# Fitting a minibinder to a DUF2294 domain

How do you grip a surface where greasy and charged side chains alternate? This site, on a DUF2294 domain-containing protein from Bacillota, mixes aromatic rings and leucines with lysines and glutamates. A binder has to cover the hydrophobic groups while leaving the polar ones access to water or a partner.

Target: MKIDVKTLEKLVWIIYKRFFIEKGKLKDIQIKIDQYIQIRMVLVYKGIETKIHIDARPYVNEDIIIDSQGSIRYGFLKLNYAKMLQEWVKDIPQVSVNNTQIRVKNEYLQDIRLNSQEIELELY

Starting binder, 88 residues: NKKAGKKLEKSFKKKLKKLKKKVGSSDKEIEEFAEELLDEMDDEFKDYLNNNKDYLVKNGYIKKSMSKKEIRKVFKDAFEEYLKYGDN

Backbone model:
């Protein structure tokens, strides 16, 4: 199954509306995919425009593992990405974080591959 | 605006180091420290706002309709988040 960047942006909007709407107002999202998933977001977090840059590399190792790094510009201040990541996902079932590595419980995916401007998912 | 933002950030970090030894972990202690920090930076903050309001509105840090009191609260809340989750 292949998911292009435009569909993935729509999925991120859906995830935001279901899980994060109370944490801030998402204003813009841009995704690029090559060697990494590059996510650039603009949101209002606790009244302040916040710019988030994330580079993510997902793969399957029993669970879904996402190696990530990022930067968060909160007004003129820089927030710690690892601390914010842990805070933002702490109440999401089946997701855990160790520093900047995200682990998602996996029942259906055999593999994840990154192609130019798309993600290829292999199901069991 | 980029230069002015970095200058304010540098002043904030310098004053933060002076005061950080006394910051507690409770929300009340963090709020009081953020208030003290803003008071200590009052002249720098007012100067920054006077020279950069259009930039701050364009980039969504504040709204054009906000009073000076409301804007000060925005930055106080930002300092509180930085004290909790900042690169320190």
């Amino acid at each position: 199954m292949k998911i292009d960047v435009k569909t993935l942006e729509k999925l991120v909007w859906i995830i935001y509306k279901r899980f994060f709407i109370e944490k801030g107002k998402l204003k813009d999202i841009q995704i690029k995919i090559d060697q990494y998933i590059q996510i650039r977001m603009v949101l209002v977090y606790k009244g302040i425009e916040t710019k988030i840059h994330i580079d993510a590399r997902p793969y399957v190792n029993e669970d879904i593992i996402i190696d990530s790094q990022g930067s968060i510009r909160y007004g003129f201040l820089k927030l710690n990405y690892a601390k914010m990541l842990q805070e933002w996902v702490k109440d999401i079932p089946q997701v855990s974080v160790n520093n900047t590595q995200i682990r998602v419980k996996n029942e259906y995916l055999q593999d994840i591959r990154l192609n130019s401007q798309e993600i290829e998912l292999e199901l069991y | 605006n980029k230069k002015a933002g970095k200058k304010l950030e540098k002043s904030f970090k310098k004053k933060l180091k002076k005061l950080k030894k006394k910051v507690g972990s409770s929300d009340k202690e963090i709020e009081e420290f953020a208030e003290e920090l803003l008071d200590e930076m009052d002249d720098e903050f007012k100067d920054y706002l006077n020279n950069n309001k259009d930039y701050l509105v364009k980039n969504g840090y504040i709204k054009k309709s906000m009073s000076k009191k409301e804007i000060r609260k925005v930055f106080k809340d930002a300092f509180e988040e930085y004290l909790k989750y900042g690169d320190n």

All structures and outcomes here come from computation, and no binding has been measured. Each mutant is compared with the parent, the best design so far, and takes its place only after a predicted gain.

## Helices 1 and 3 around the target's Phe76 and Leu77

Problem: Lys13, in binder helix 1, has no lasting contact with the target. What does reversing its charge with K13E do?

Solution: It brings a predicted gain, and this mutant becomes the parent. Glu13 rests against the target's Leu77 and hydrogen-bonds to the backbone of Lys78, plausibly because a carboxylate can accept a bond that lysine's amine cannot. Nearby contacts shift too: binder Leu16 takes over from Phe12 at Leu77, and binder Glu9 loses its salt bridge to the target's Arg73.

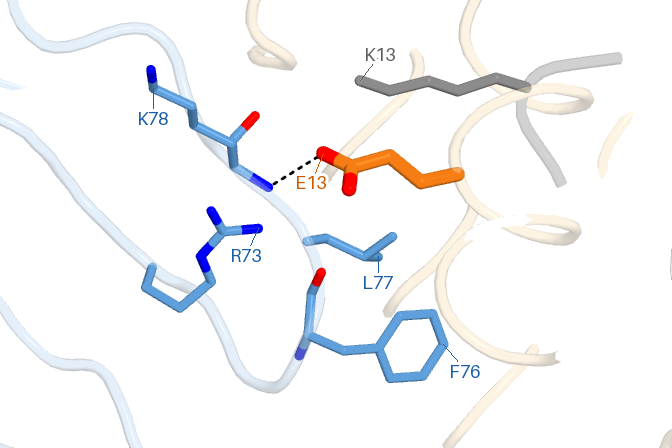
K13E near the target's Arg73, Phe76, Leu77 and Lys78, with the old side chain gray, the new one orange and target residues blue. Here and below, any dashes link polar atoms that lie close in one sampled model; the description keeps to bonds found in a majority of the models.

Problem: Binder Glu9, also in helix 1, leans on the target's Phe76. How does the neutral, similarly sized replacement E9Q fare?

Solution: The result is a predicted loss. Gln9 sits against the target's Leu77 instead, binder Phe12 leaves Phe76, and Glu13 loses both Leu77 and its hydrogen bond. The acid may help keep helix 1 in register.

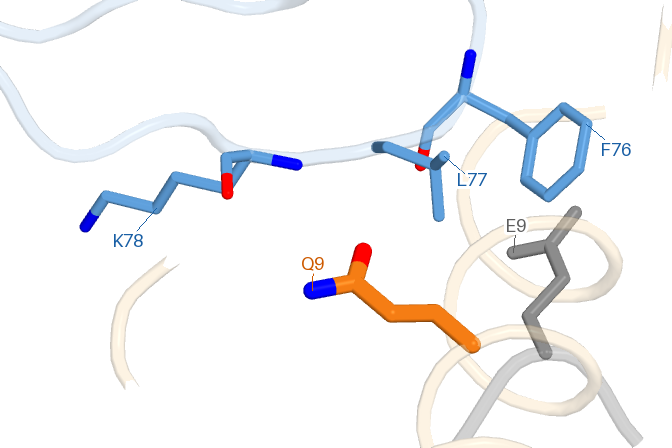
E9Q near the target's Phe76, Leu77 and Lys78, with the old binder laid onto the new pose.

Problem: In binder helix 3, Phe75 touches the target's Phe76 and Ala78 touches its Tyr74. What happens when F75V+A78W shrinks one and enlarges the other?

Solution: A large loss is predicted, and the binder has no reliable placement. Removing an aromatic contact or crowding a small space could each be responsible.

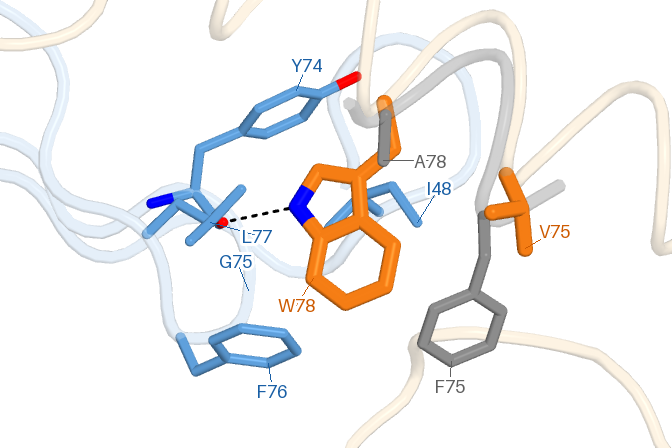
F75V+A78W beside the target's Ile48, Tyr74, Phe76 and Leu77.

## The binder's tail and helix 3

Problem: Binder Ser25, in a loop, and Val74, in helix 3, make no persistent contacts in this parent. Asp87, in the tail, pairs backbones and forms a salt bridge with the target's Lys78, and hydrogen-bonds to Asn80. What comes of S25G+V74T+D87E?

Solution: This is a predicted gain, and all three replacements carry forward. Thr74 meets the target's Ile48. Glu87 keeps the backbone pairing and lies against Lys78 and Asn80, without the salt bridge or the bond to Asn80. Binder Gly60 gains a backbone bond to the target's Glu49 and binder Tyr61 reaches Phe76, while Glu13 loses its hydrogen bond. Better overall seating may explain the gain, but no single replacement can claim it.

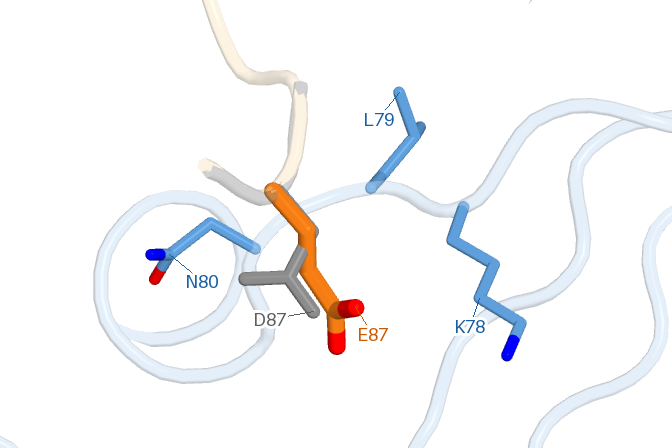
D87E beside the target's Lys78, Leu79 and Asn80.

Problem: Binder Ala78 touches the target's Tyr74, and Phe79 covers its Phe76 and Leu77. How does helix 3 respond to A78K+F79P?

Solution: With a large predicted loss and no dependable docking position. Proline removes both a ring and a helical backbone hydrogen-bond donor, while lysine brings bulk and charge to a hydrophobic contact. Either could be costly.

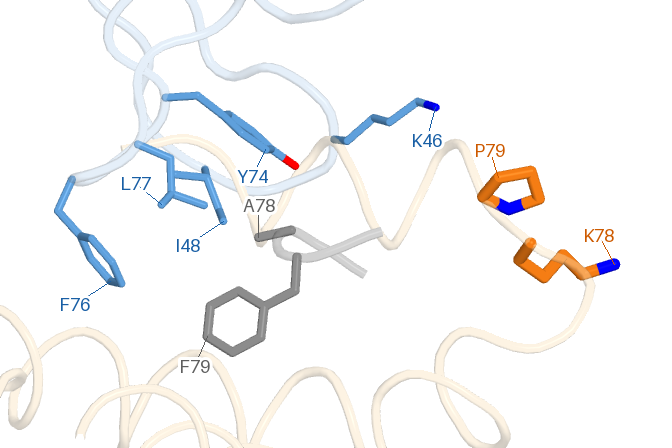
A78K+F79P laid onto the parent's pose, near the target's Tyr74, Phe76 and Leu77.

Problem: Binder Glu9 and Phe75 both contact the target's Phe76. What if E9D+F75Y shortens the acid and adds a hydroxyl to the ring?

Solution: The predicted loss is large. Asp9 still reaches Phe76, but Tyr75 only grazes it. Binder Tyr61 loses a hydrogen bond to the Phe76 backbone, and Phe79 leaves the target's Leu77. The hydroxyl may be awkward to bury, though the shorter acid could also contribute.

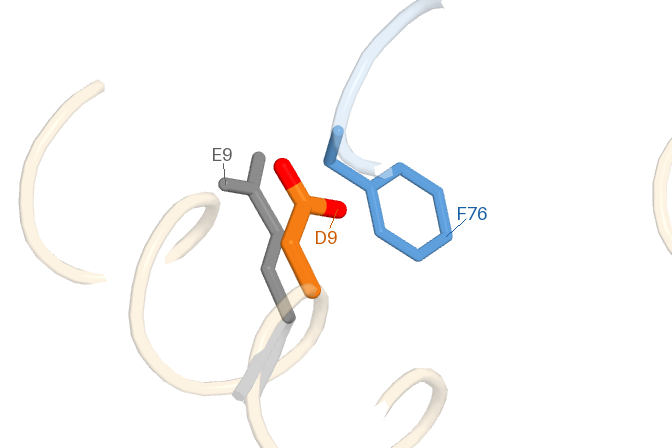
E9D beside the target's Phe76.

Problem: Binder Glu9 touches the target's Phe76. Binder Tyr85, in helix 3, pairs backbones with Asn80 and lies on the target's Met84 and Glu87, while the binder's own Glu87 holds Lys78 and Asn80. What does E9A+Y85H+E87K do?

Solution: It causes a large predicted loss, leaving the complex uncertain. The new lysine might be repelled by the target's Lys78, and the other replacements offer less surface for packing.

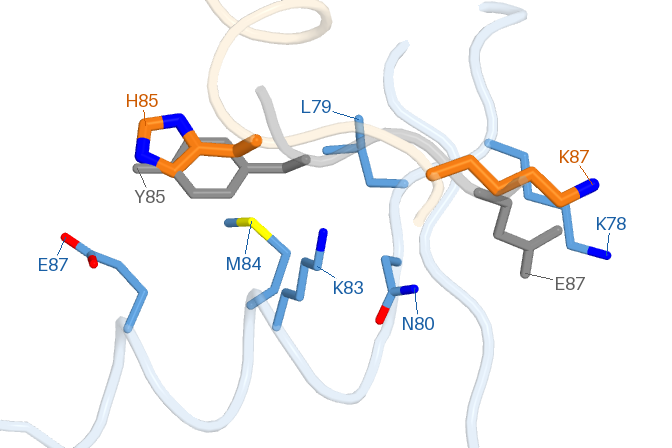
Y85H and E87K near the target's Lys78, Asn80, Met84 and Glu87.

Problem: Binder Phe12 contacts the target's Phe76, Tyr82 its Leu77 and Lys78, and Tyr85 its Asn80, Met84 and Glu87. How does changing these rings with F12L+Y82Q+Y85W turn out?

Solution: Again the prediction is a large loss, without a trustworthy pose. Leucine and glutamine give up flat aromatic faces, and tryptophan needs more room. Their effects cannot be separated.

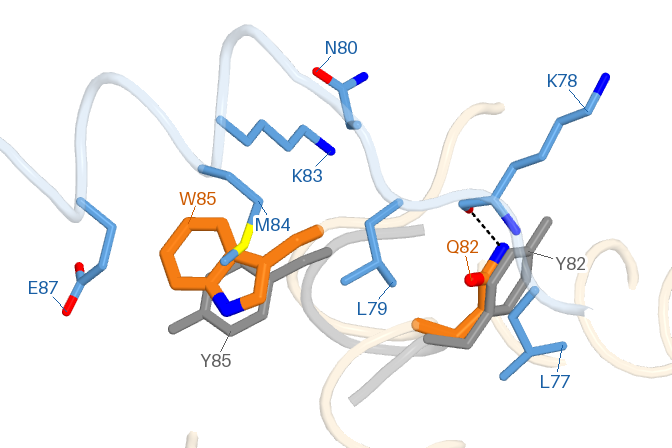
Y82Q and Y85W near the target's Leu77, Lys78, Met84 and Glu87.

Problem: Binder Glu9 and Phe12 flank the target's Phe76, and Ala78 sits against its Tyr74. What follows from E9M+F12V+A78W?

Solution: A large predicted loss follows. Met9 and Val12 still touch Phe76, and Trp78 spreads over the target's Ile48 and Tyr74 through Leu77, hydrogen-bonding to the Tyr74 backbone. However, binder Phe75 and Phe79 lose their contacts, and Tyr61 loses its hydrogen bond. Tryptophan may act as a wedge, making its own contacts at its neighbours' expense.

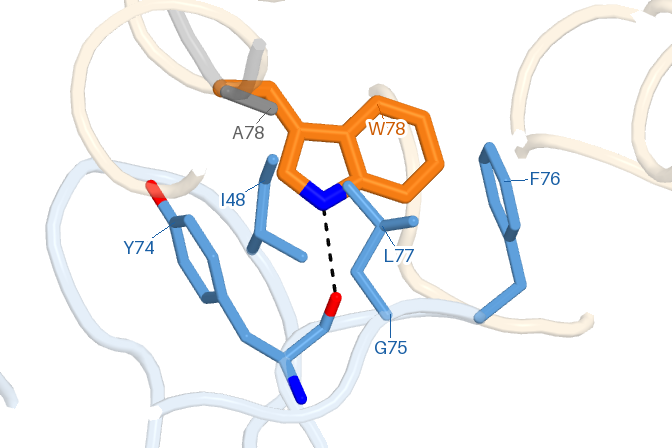
A78W among the target's Ile48, Tyr74, Gly75, Phe76 and Leu77.

## Helix 2 and the polar edges of the site

Problem: Asp27, in binder helix 2, makes no regular contact with the target. Does lengthening it with D27E matter?

Solution: Predicted binding is essentially unchanged, so the parent stays. Glu27 has the same charge and is likewise out of contact.

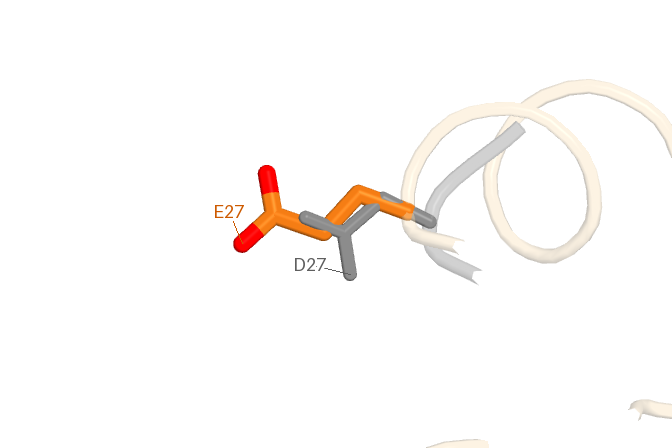
D27E, with no target residue close enough to draw.

Problem: Binder Glu81, in helix 3, hydrogen-bonds to the target's Tyr45, forms a salt bridge with Lys46 and touches Tyr74. Binder Tyr82 covers Leu77 and Lys78, and Glu9 touches Phe76. What is the effect of E9R+E81D+Y82V?

Solution: The mutant suffers a large predicted loss and cannot be placed with confidence. Aspartate may fall short of glutamate's partners, but the missing ring and the reversed charge are also candidates.

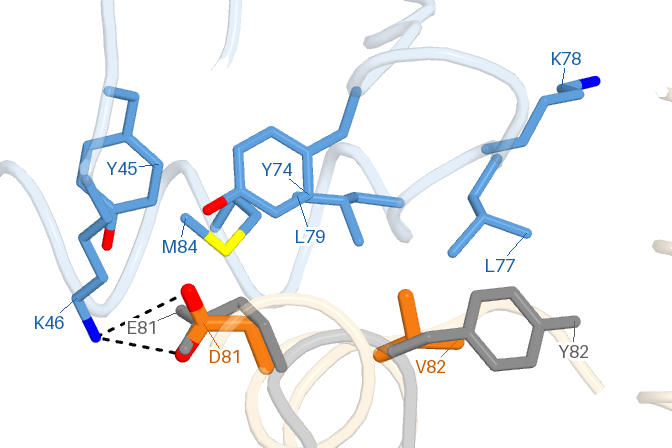
E81D and Y82V near the target's Tyr45, Lys46, Tyr74, Leu77 and Lys78.

Problem: Binder Leu16 and Tyr82 share the target's Leu77, with Tyr82 also on Lys78 and Glu9 on Phe76. Where does E9R+L16V+Y82F lead?

Solution: To a large predicted loss, with the docking unresolved. Valine is shorter than leucine and less suited to a helix, and arginine reverses a charge, so this says little about Tyr82's hydroxyl alone.

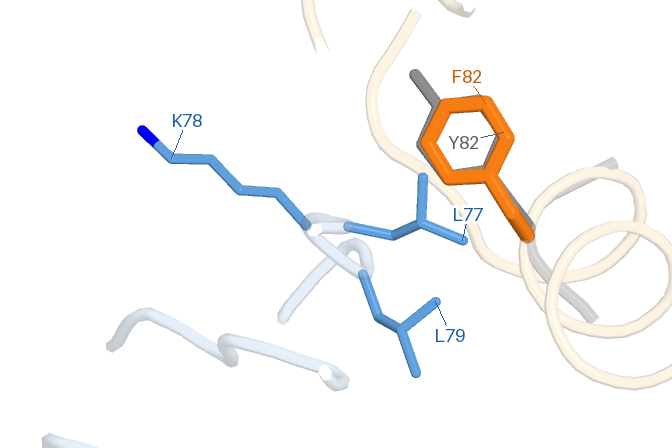
Y82F beside the target's Leu77, Lys78 and Leu79.

Problem: Binder Glu13 rests on the target's Leu77. What does trimming one methylene with E13D do?

Solution: That alone produces a large predicted loss. Asp13 merely brushes the target's Phe76 and Leu77, and binder Phe75 and Phe79 lose their contacts with them. Since glutamate outperforms both lysine and aspartate, this position seems to need negative charge with enough reach.

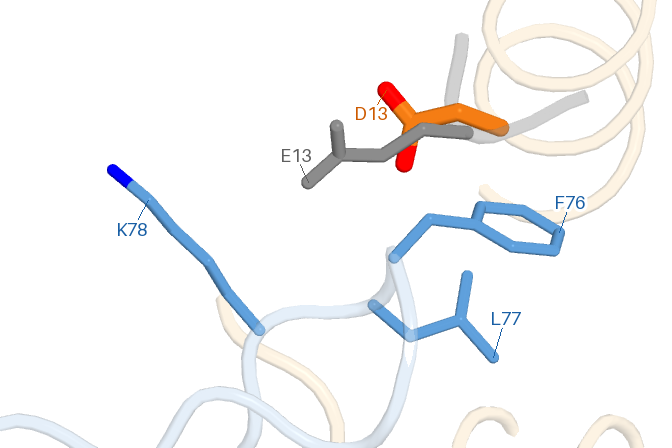
E13D near the target's Phe76, Leu77 and Lys78.

Problem: Binder Glu9 touches the target's Phe76, which Tyr48 in helix 2 only skims. Binder Tyr85 meets the target's Asn80, Met84 and Glu87. How does the less polar E9M+Y48F+Y85F compare?

Solution: It shows a predicted loss. Met9 and Phe85 preserve the old contacts, while Phe48 is out of touch. Binder Gly60 and Tyr61 lose their hydrogen bonds to the target, and Phe79 leaves Leu77. The cost may therefore lie in how the neighbouring loop and helix settle.

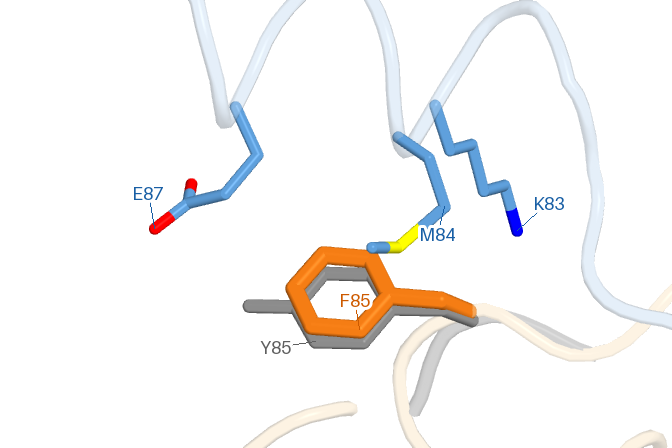
Y85F beside the target's Lys83, Met84 and Glu87.

Problem: Binder Glu81 engages the target's Tyr45, Lys46 and Tyr74, and Glu9 its Phe76. What happens when E9Q+E81I removes both charges?

Solution: A large loss is predicted. Ile81 touches the target's Lys46, Tyr74 and Leu79 but can make neither the salt bridge nor the hydrogen bond. Gln9 contacts Phe76 and Leu77, and binder Phe12 and Leu16 disengage. E9Q alone costs less, albeit in an earlier parent, suggesting that Glu81's polar bonds matter.

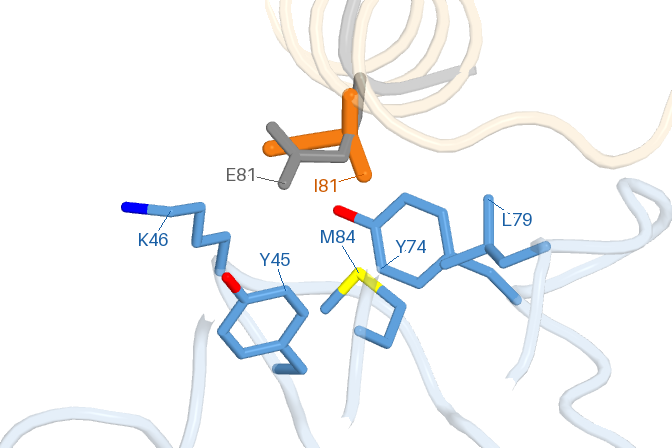
E81I among the target's Tyr45, Lys46, Tyr74 and Leu79.

## The connecting loop and the binder's surface

Problem: Tyr61, in a binder loop, lies over the target's Gly75 and Phe76 and hydrogen-bonds to the Phe76 backbone. Binder Glu9 also touches Phe76, and Tyr85 meets the target's Asn80, Met84 and Glu87. What does E9Y+Y61H+Y85E yield?

Solution: It yields a large predicted loss and no credible pose. Histidine may lack tyrosine's reach, and Glu85 could repel the target's Glu87, though Tyr9 may share the blame.

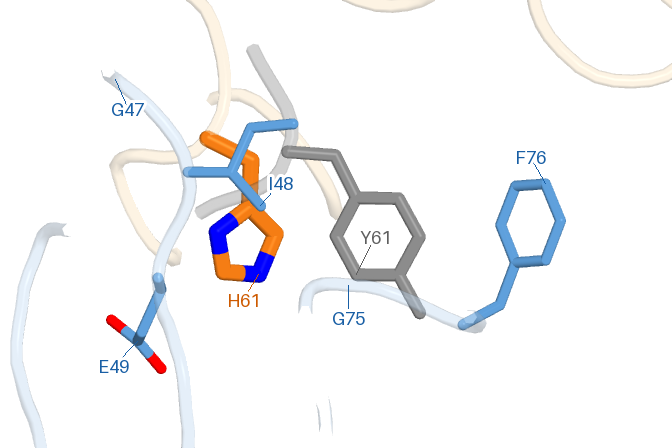
Y61H laid onto the parent's pose, near the target's Glu49, Gly75 and Phe76.

Problem: Asn1, at the binder's tip, and Glu32 and Lys53, in helix 2, all lack sustained target contacts. What does N1G+E32K+K53R change?

Solution: It gives a predicted gain and becomes the parent. None of the new residues engages the target, so the contacts offer no explanation.

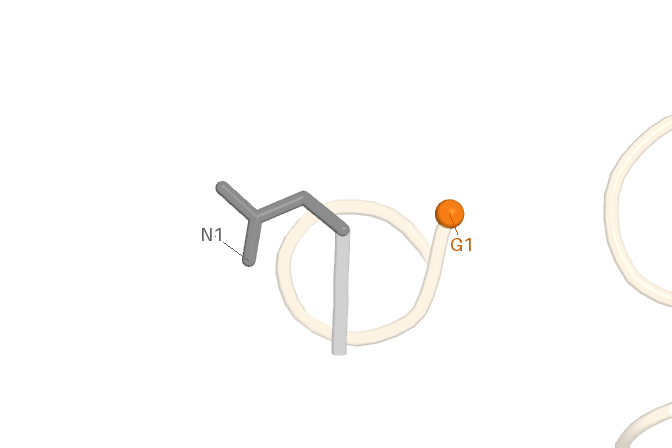
N1G, with no target residue within drawing range.

Problem: Binder Gly5, in helix 1, and Glu80, in helix 3, have no consistent target partners. How does G5A+E80I fare?

Solution: Both replacements are kept, on a predicted gain. Neither contacts the target, and binder Tyr82 even loses its contact with Lys78. Alanine favors helices more than glycine does, so a steadier fold is one untested explanation.

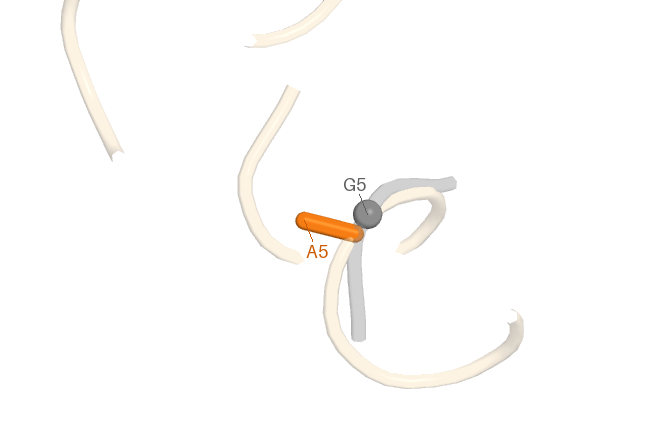
G5A, with no target residue nearby to show.

## What this target wants

The best design is that last mutant, K13E+S25G+V74T+D87E+N1G+E32K+K53R+G5A+E80I, with a confidently modelled interface and a large predicted gain over the start.

Final binder: GKKAAKKLEKSFEKKLKKLKKKVGGSDKEIEKFAEELLDEMDDEFKDYLNNNRDYLVKNGYIKKSMSKKEIRKTFKDAFIEYLKYGEN

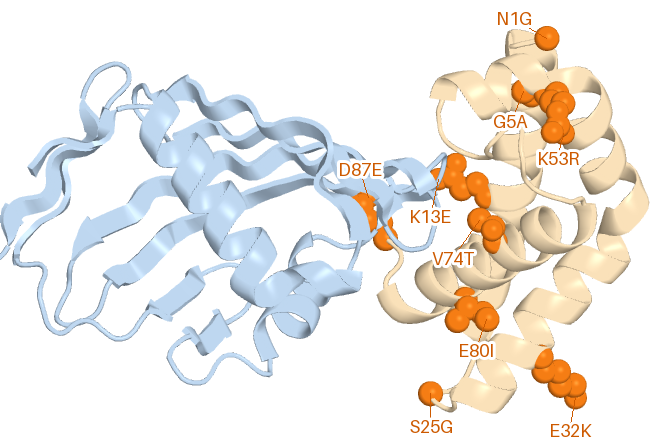
The whole final complex, with the target pale blue, the binder pale orange and side chains that differ from the start as orange spheres.

The predictions favor hydrophobic cover for the target's Phe76 and Leu77. Binder Phe12, Tyr61 and Phe75 surround the former, while Leu16 and Tyr82 meet the latter. A small Ala78 fits against the target's Tyr74, Thr74 meets Ile48, and Tyr85 lies over the target's Met84 and Glu87. Most of these preferences come from combined replacements and remain tentative.

Around that patch, the predictions favor glutamates. Single replacements support binder Glu9 and Glu13, although Glu13 has no lasting contact in the final model. Binder Glu81 supplies polar partners for the target's Tyr45 and Lys46, while Gly60 and the binder's Glu87 pair backbones with Glu49 and Lys78, respectively.

They argue against shortening Glu13, neutralizing Glu9 or Glu81, enlarging Ala78, putting proline in helix 3, and trading the interface rings for smaller or more polar side chains.